# Antibody variants against a bacterial PqqD family protein

The target was a PqqD family protein from bacteria. Its site was a largely helical surface, where basic side chains bordered a hydrophobic patch, with loop residues at the edges.

Target sequence: MTDEPSFATVRPRRLLEWREEDGRCVLLRPRLGSSRLARWVAGLGGDPYYRIRLDEVGTLIWKACDGQTALADIVARMRKRFGDQVEPADRRLAQFVRKMVKGRMITVDHPEETGDRRQETGGAGGLRRL

Starting antibody Fv: VH: QVQLVQSGAEVKKPGASVKVSCKASGYDFIYSDINWVRQAPGQGLEWMGEIDNETDTTYYDEKFQGRVTMTRDTSISTAYMELSRLRSDDTAVYYCARAWFNESNYLDYWGQGTTVTVSS VL: DIQMTQSPSFLSASVGDRVTITCRASQSISNYLAWYQQKPEKAPKRLIYKASTLASGVPSRFSGSGSGTEFTLTISSLQPEDFATYYCQQVFSDPYTFGQGTKLEIK

Folding the sequences together gives this model.
Amino acid sequence: MTDEPSFATVRPRRLLEWREEDGRCVLLRPRLGSSRLARWVAGLGGDPYYRIRLDEVGTLIWKACDGQTALADIVARMRKRFGDQVEPADRRLAQFVRKMVKGRMITVDHPEETGDRRQETGGAGGLRRL
Amino acid sequence: QVQLVQSGAEVKKPGASVKVSCKASGYDFIYSDINWVRQAPGQGLEWMGEIDNETDTTYYDEKFQGRVTMTRDTSISTAYMELSRLRSDDTAVYYCARAWFNESNYLDYWGQGTTVTVSS
Amino acid sequence: DIQMTQSPSFLSASVGDRVTITCRASQSISNYLAWYQQKPEKAPKRLIYKASTLASGVPSRFSGSGSGTEFTLTISSLQPEDFATYYCQQVFSDPYTFGQGTKLEIK
């Protein structure tokens, strides 16, 4: 088990819509980098999403990314479900998190309004209290 | 605790290559990307590229594509940046910087910098 | 490539002043923006990440705000040790470009 302090404190949270098909998660990533462009593509009869299909291990991790579960606990769930075949589980989880954060599919920021209620919605709209 | 220590200053002639090392300590190296950033004298910061220490995957700014190679040796927690076909305008301080696995490409720890001087 | 434009390029201010530095992105970068402080002959030091999150060990007089295309770094009461050049960086998409820098000098 890793000694890295982040594993005790980081609680990843999903950012994408997703669905489950045959016991596996399928993530829905907007094709043109915006939901407006994705909706426009859908209006033309196109598919507005890239579909990212997760395997069994990825599905377990993704479902655990609820903003409430620390990485250490996710590792414990991986080991309990899959045993030695997921080892080194902590490295696999870290790699998954890295890819998902870089891809803007999860965040490790809480949606918590720590003194800035505008952060979730307002800043992107152009009105700011500077 | 977290520390990135870079190799020493280099003086090179145009057309040569330089390889700068960046040794990490105080954390598990594979949980990070190493980014390379340079700064010409009196100029701003310029992102060059990054390497994923676990998978060896690299991404380079197009400006350096074909001249830069980023590598790492996980057994000694060391990243490397090699820049070839050096020109006088490659004279700069070259920094390595860490991006932690859960924080996107935010560069939280920086090496001390390596001065590379390219002159005839 | 996303261009990052800082203003002003140079700023002269007195100890105790409130200082604001602006960074504008050529397209929306959501909150994927960091601020760095660099003193002469030193490596940059991260001050702010995620547009508004204060890095560990950074004095509370530093703050960041903004989202989308416009971002600010504010120093609420300038101290003598705040002499430096300040850079913003977008980390939304590669290449992860920096602003040109803002040099802050004391009057």

All structures were generated by modelling, and effects on binding were predicted from those interfaces rather than measured. Numbering ran sequentially along each chain, and antibody residues are marked heavy or light.

In the starting model, heavy D33, E50, D52 and E54 formed an acidic cluster around target R98 and K102. Heavy Y31 and F101 covered the hydrophobic patch, light Y32 and F92 lay against target R104, and light K50 paired with target D109. Each mutant was compared with its parent, the best design up to that point.

## CDR-H1 and the aromatic contacts

With heavy I30R, in CDR-H1, predicted affinity fell. The isoleucine had rested against target R91, while its backbone hydrogen-bonded to target R98. Placing one arginine beside another may have caused repulsion in this parent, although the mutant gave no reliable pose in which to check this.

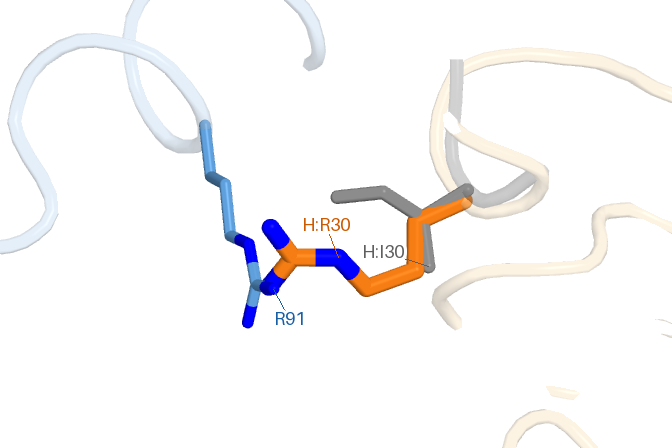
Heavy I30R is overlaid on the parent's pose near target R91, with the old side chain gray, the new one orange and the target blue. Here and below, any dashes link polar atoms that lie close in one sampled model; the discussion ignores those that don't recur across predictions.

Heavy Y31R + light Y32W brought a large decrease in predicted affinity. Heavy Y31 had contacted target F7 and A94, and light Y32, in CDR-L1, had leaned on target R104. The new arrangement was uncertain. Arginine probably suited a hydrophobic patch with basic neighbours poorly, but the bulkier tryptophan could also have contributed.

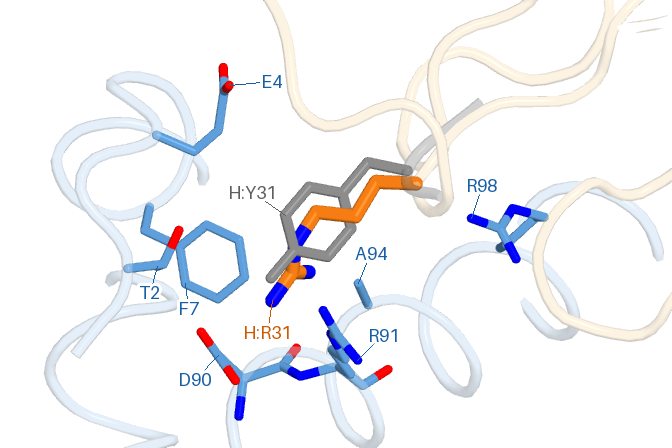
Heavy Y31R is superimposed on the parent's pose near target F7, R91 and A94.

Predicted affinity decreased for heavy Y31D + S32D. Beside the tyrosine's contacts with target F7 and A94, heavy S32 had only grazed target R98. The mutant could not be placed with confidence. Any attraction between the aspartates and the basic site apparently failed to offset the lost ring or the cost of burying charge.

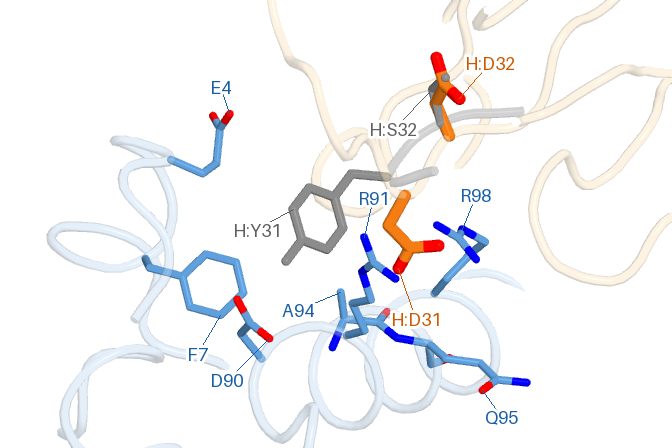
Heavy Y31D + S32D is overlaid on the parent's pose beside target F7, A94 and R98.

The conservative pair heavy Y31F + W100F lowered predicted affinity. Heavy W100, in CDR-H3, had lain against target E4 and hydrogen-bonded to target S6. Phenylalanine kept both positions aromatic but removed the tyrosine hydroxyl and the indole NH. No dependable pose emerged, so a need for either polar group remained an inference.

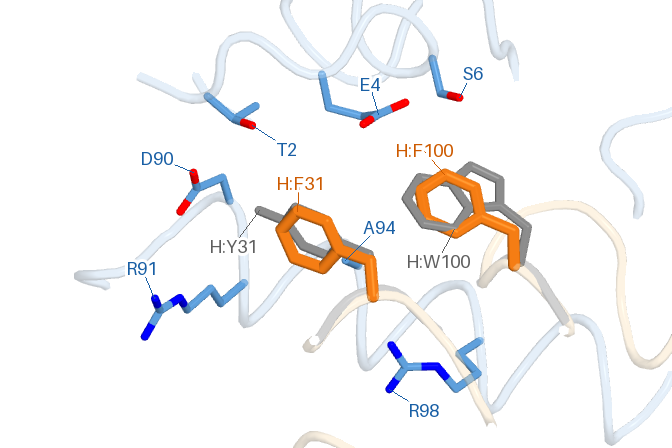
Heavy Y31F + W100F is shown on the parent's pose with target E4, S6, D90 and A94.

For heavy Y31I + light F92P, predicted affinity fell. Light F92, in CDR-L3, had held target R104 through packing and a backbone hydrogen bond. Proline could have distorted that backbone, and isoleucine offered target F7 no flat ring. The modelling left the new contacts unresolved, and the two effects could not be separated.

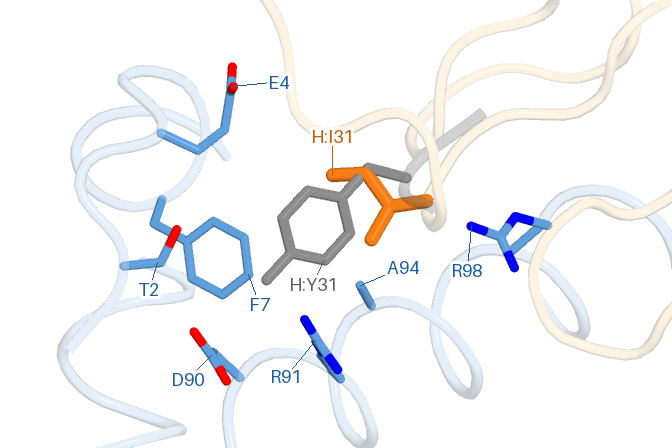
Heavy Y31I is laid over the parent's pose near target F7, R91 and A94.

The single replacement heavy F101L, in CDR-H3, decreased predicted affinity. The phenylalanine had nestled among target S6, L71, A94, V97 and R98. Leucine's placement was uncertain, but the result suggested that this pocket needed the size or shape of the ring as well as hydrophobicity.

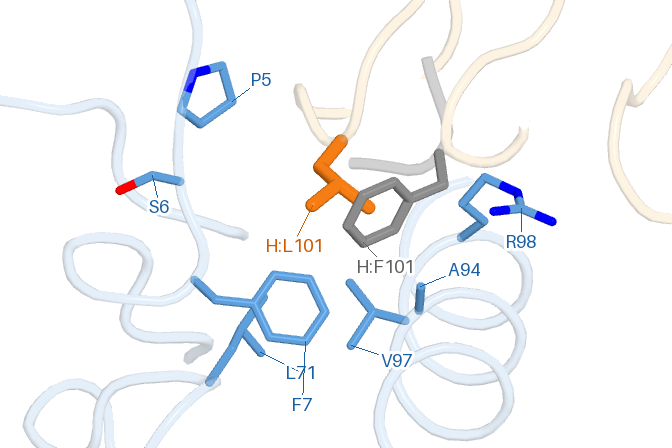
Heavy F101L is shown among target S6, L71, A94, V97 and R98.

## Around target R98 and K102

Predicted affinity fell steeply with heavy D52Q + N105W. Heavy D52, in CDR-H2, had formed a salt bridge with target R98, while heavy N105, in CDR-H3, had scarcely reached target K102. Loss of the charge or crowding by tryptophan could have been responsible, though there was no trustworthy pose to inspect. The starting design remained the parent.

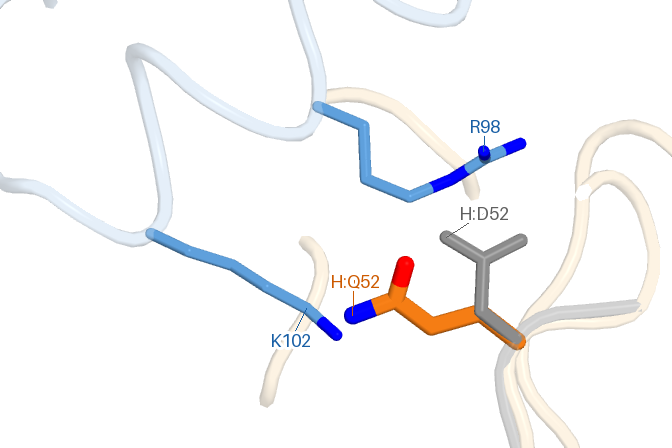
Heavy D52Q is overlaid on the parent's pose beside target R98 and K102.

Heavy S104P, in CDR-H3, produced a large increase in predicted affinity. Serine had only brushed target V101, whereas proline packed against both V101 and K102. Its ring supplied nonpolar surface and may also have steadied the loop in a suitable shape.

Elsewhere, heavy D52 gained a hydrogen bond to target Q95, and heavy D28 gained a backbone hydrogen bond to target E4, despite their like charges coming close. The backbone bond from heavy I30 to target R98 disappeared. This mutant became the parent.

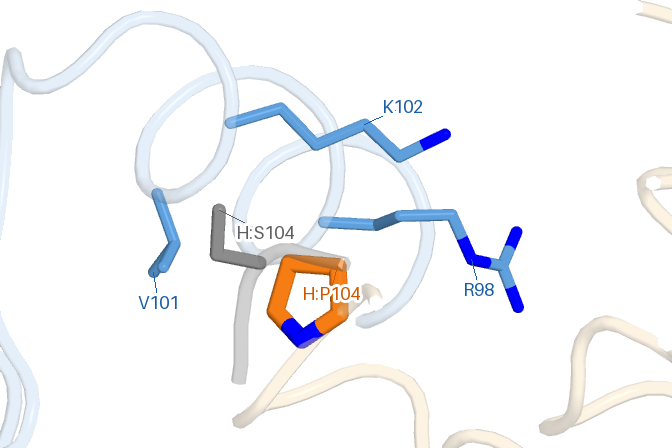
Heavy S104P is shown with target R98, V101 and K102.

With heavy D52Y + T57E, both in CDR-H2, predicted affinity rose. Heavy position 52 gave up its salt bridge to target R98 and its hydrogen bond to target Q95, but the tyrosine still lay against R98 and hydrogen-bonded to target K102. Heavy position 57, previously without a persistent contact, now formed a salt bridge with target K99.

The pose shifted, adding a hydrogen bond from heavy N105 to target K102 and removing contacts that included the bond from heavy D28 to target E4. Spreading the acidic groups along the basic helix may have helped, although neither replacement was tested alone. Both were carried forward.

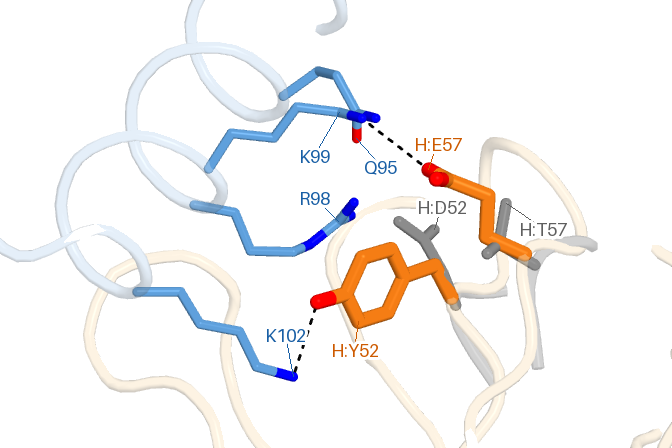
Heavy D52Y + T57E is shown with target Q95, R98, K99 and K102.

## Around target F7, R91 and A94

A large fall in predicted affinity followed heavy Y31I + F101V. In this parent, heavy Y31 had contacted target E4, F7, R91 and A94 and hydrogen-bonded to target D90, while heavy F101 filled the adjoining pocket. The mutant had no well-defined pose. Two smaller, branched side chains probably covered the patch poorly, consistent with the earlier mutants at these positions.

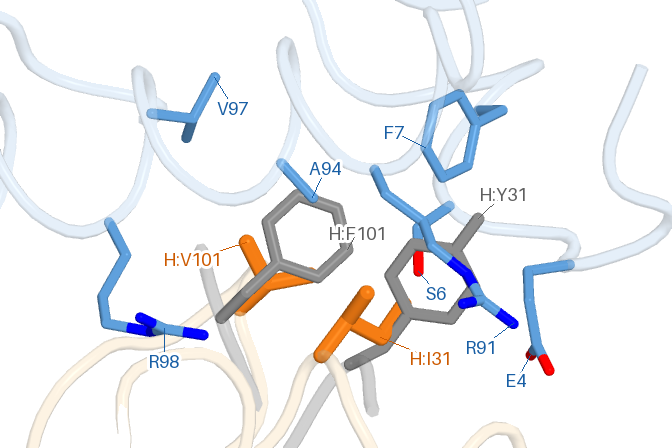
Heavy Y31I + F101V is superimposed on the parent's pose near target F7, R91, A94 and V97.

Heavy D28N + Y31S decreased predicted affinity. Serine kept only marginal contact with target R91 and A94, losing the tyrosine's packing and hydrogen bond. Heavy position 28 stayed peripheral, moving from the fringes of target E4 and R91 to target M1.

As the antibody shifted, heavy Y52 exchanged its hydrogen bond to target K102 for contact with target Q95, and heavy E57 switched from target K99 to R98. The missing ring seemed the likeliest cause, though the pair did not isolate it.

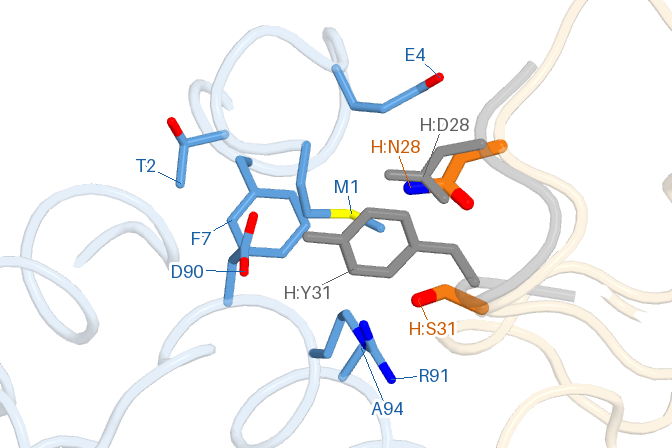
Heavy D28N + Y31S is shown with target M1, E4, F7, D90, R91 and A94.

Predicted affinity increased with heavy I30R + D33E, both in CDR-H1. The arginine retained packing against target R91 despite their shared charge, and the longer glutamate kept the packing and salt bridge with target R98. In the shifted pose, heavy E54 paired with target R91 and heavy E50 gained a salt bridge to target R98. Heavy Y52 picked up target Q95 but lost its hydrogen bond to target K102.

Heavy I30R alone had lowered predicted affinity in the starting design, so its effect probably depended on its surroundings. The new salt bridge to target R91 may have eased the repulsion, or heavy D33E may have outweighed a remaining cost. The pair entered the parent together.

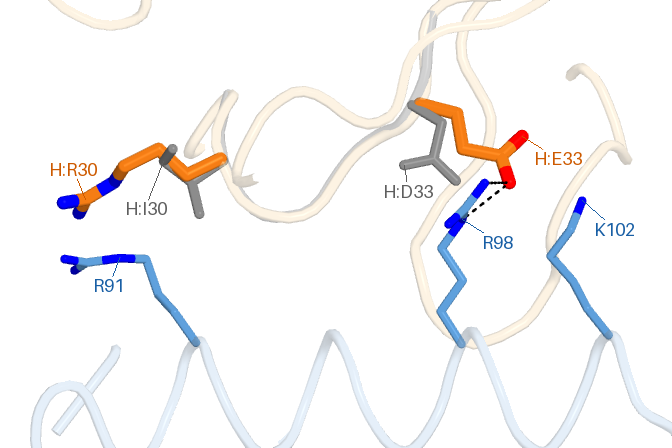
Heavy I30R + D33E is shown near target R91, R98 and K102, with the parent laid onto the new pose.

## The base and tip of CDR-H3

Heavy D108H sharply decreased predicted affinity. The aspartate, at the base of CDR-H3, had made no lasting target contact, whereas histidine hydrogen-bonded to target D3. However, the pose moved and heavy Y31 lost its packing against target E4 and F7. New contacts, including a salt bridge from heavy D28 to target R91, apparently did not compensate. The aspartate may have supported the loop's shape from within the antibody.

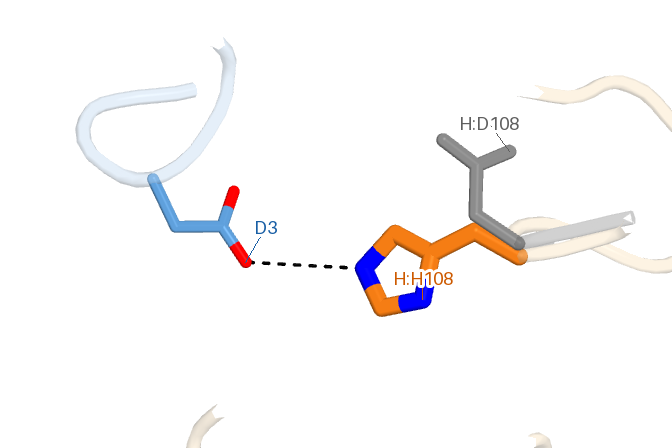
Heavy D108H is shown beside target D3, with the parent laid onto the new pose.

For heavy R98W + F101P, predicted affinity fell far below the parent's. Heavy R98, also at the loop's base, had not steadily engaged the target, while heavy F101 had sat against target F7, L71, A94 and V97. No convincing pose was obtained. Proline probably left that pocket unfilled, and either replacement could have deformed the loop.

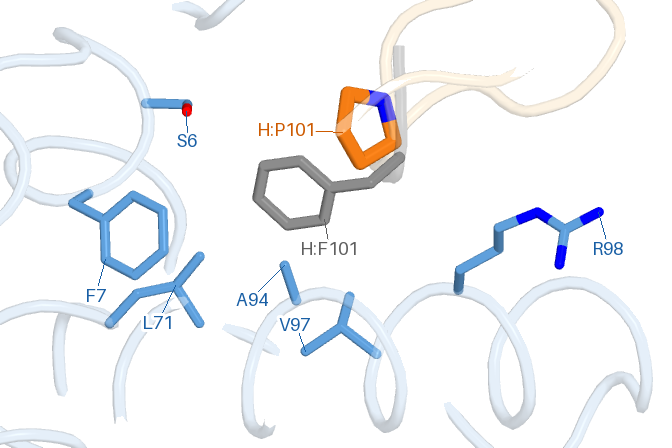
Heavy F101P is overlaid on the parent's pose among target F7, L71, A94 and V97.

## The interface as a whole

The best design overall carried heavy I30R + D33E + D52Y + T57E + S104P, with the light chain unchanged. Its predicted affinity was far above that of the start, and its interface was modelled with confidence.

Final sequence: VH: QVQLVQSGAEVKKPGASVKVSCKASGYDFRYSEINWVRQAPGQGLEWMGEIYNETDETYYDEKFQGRVTMTRDTSISTAYMELSRLRSDDTAVYYCARAWFNEPNYLDYWGQGTTVTVSS VL: DIQMTQSPSFLSASVGDRVTITCRASQSISNYLAWYQQKPEKAPKRLIYKASTLASGVPSRFSGSGSGTEFTLTISSLQPEDFATYYCQQVFSDPYTFGQGTKLEIK

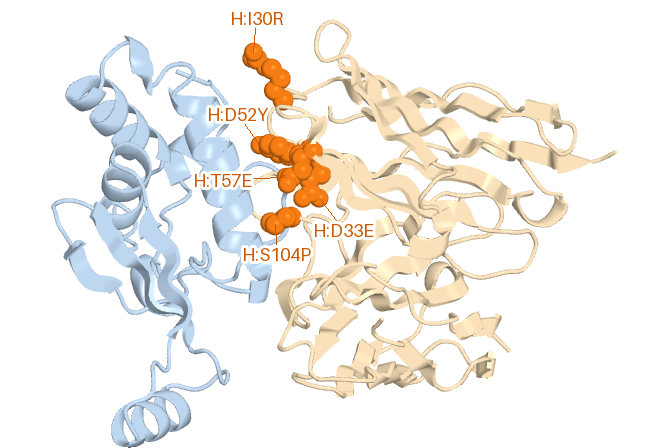
The final complex is shown with the target pale blue, the antibody pale orange and the side chains that differ from the start as orange spheres.

The predictions favored an aromatic core: phenylalanine at heavy 101 against target F7, L71, A94 and V97, and tyrosine at heavy 31 to extend the packing and bond to target D90. Proline at heavy 104, against target V101 and K102, gave the clearest individual gain.

Around that core, they favored glutamates at heavy 33, 50, 54 and 57 facing target R91, R98, K99 and K102, with heavy Y52 lying along the helix. Heavy W100 and light Y32, K50 and F92 maintained the outer contacts, though none was tested alone. Arginine at heavy 30 was accommodated only alongside other changes.

The predictions argued against shrinking the core rings, putting charge at heavy 31, or disturbing the base of CDR-H3, even where a replacement offered a new hydrogen bond.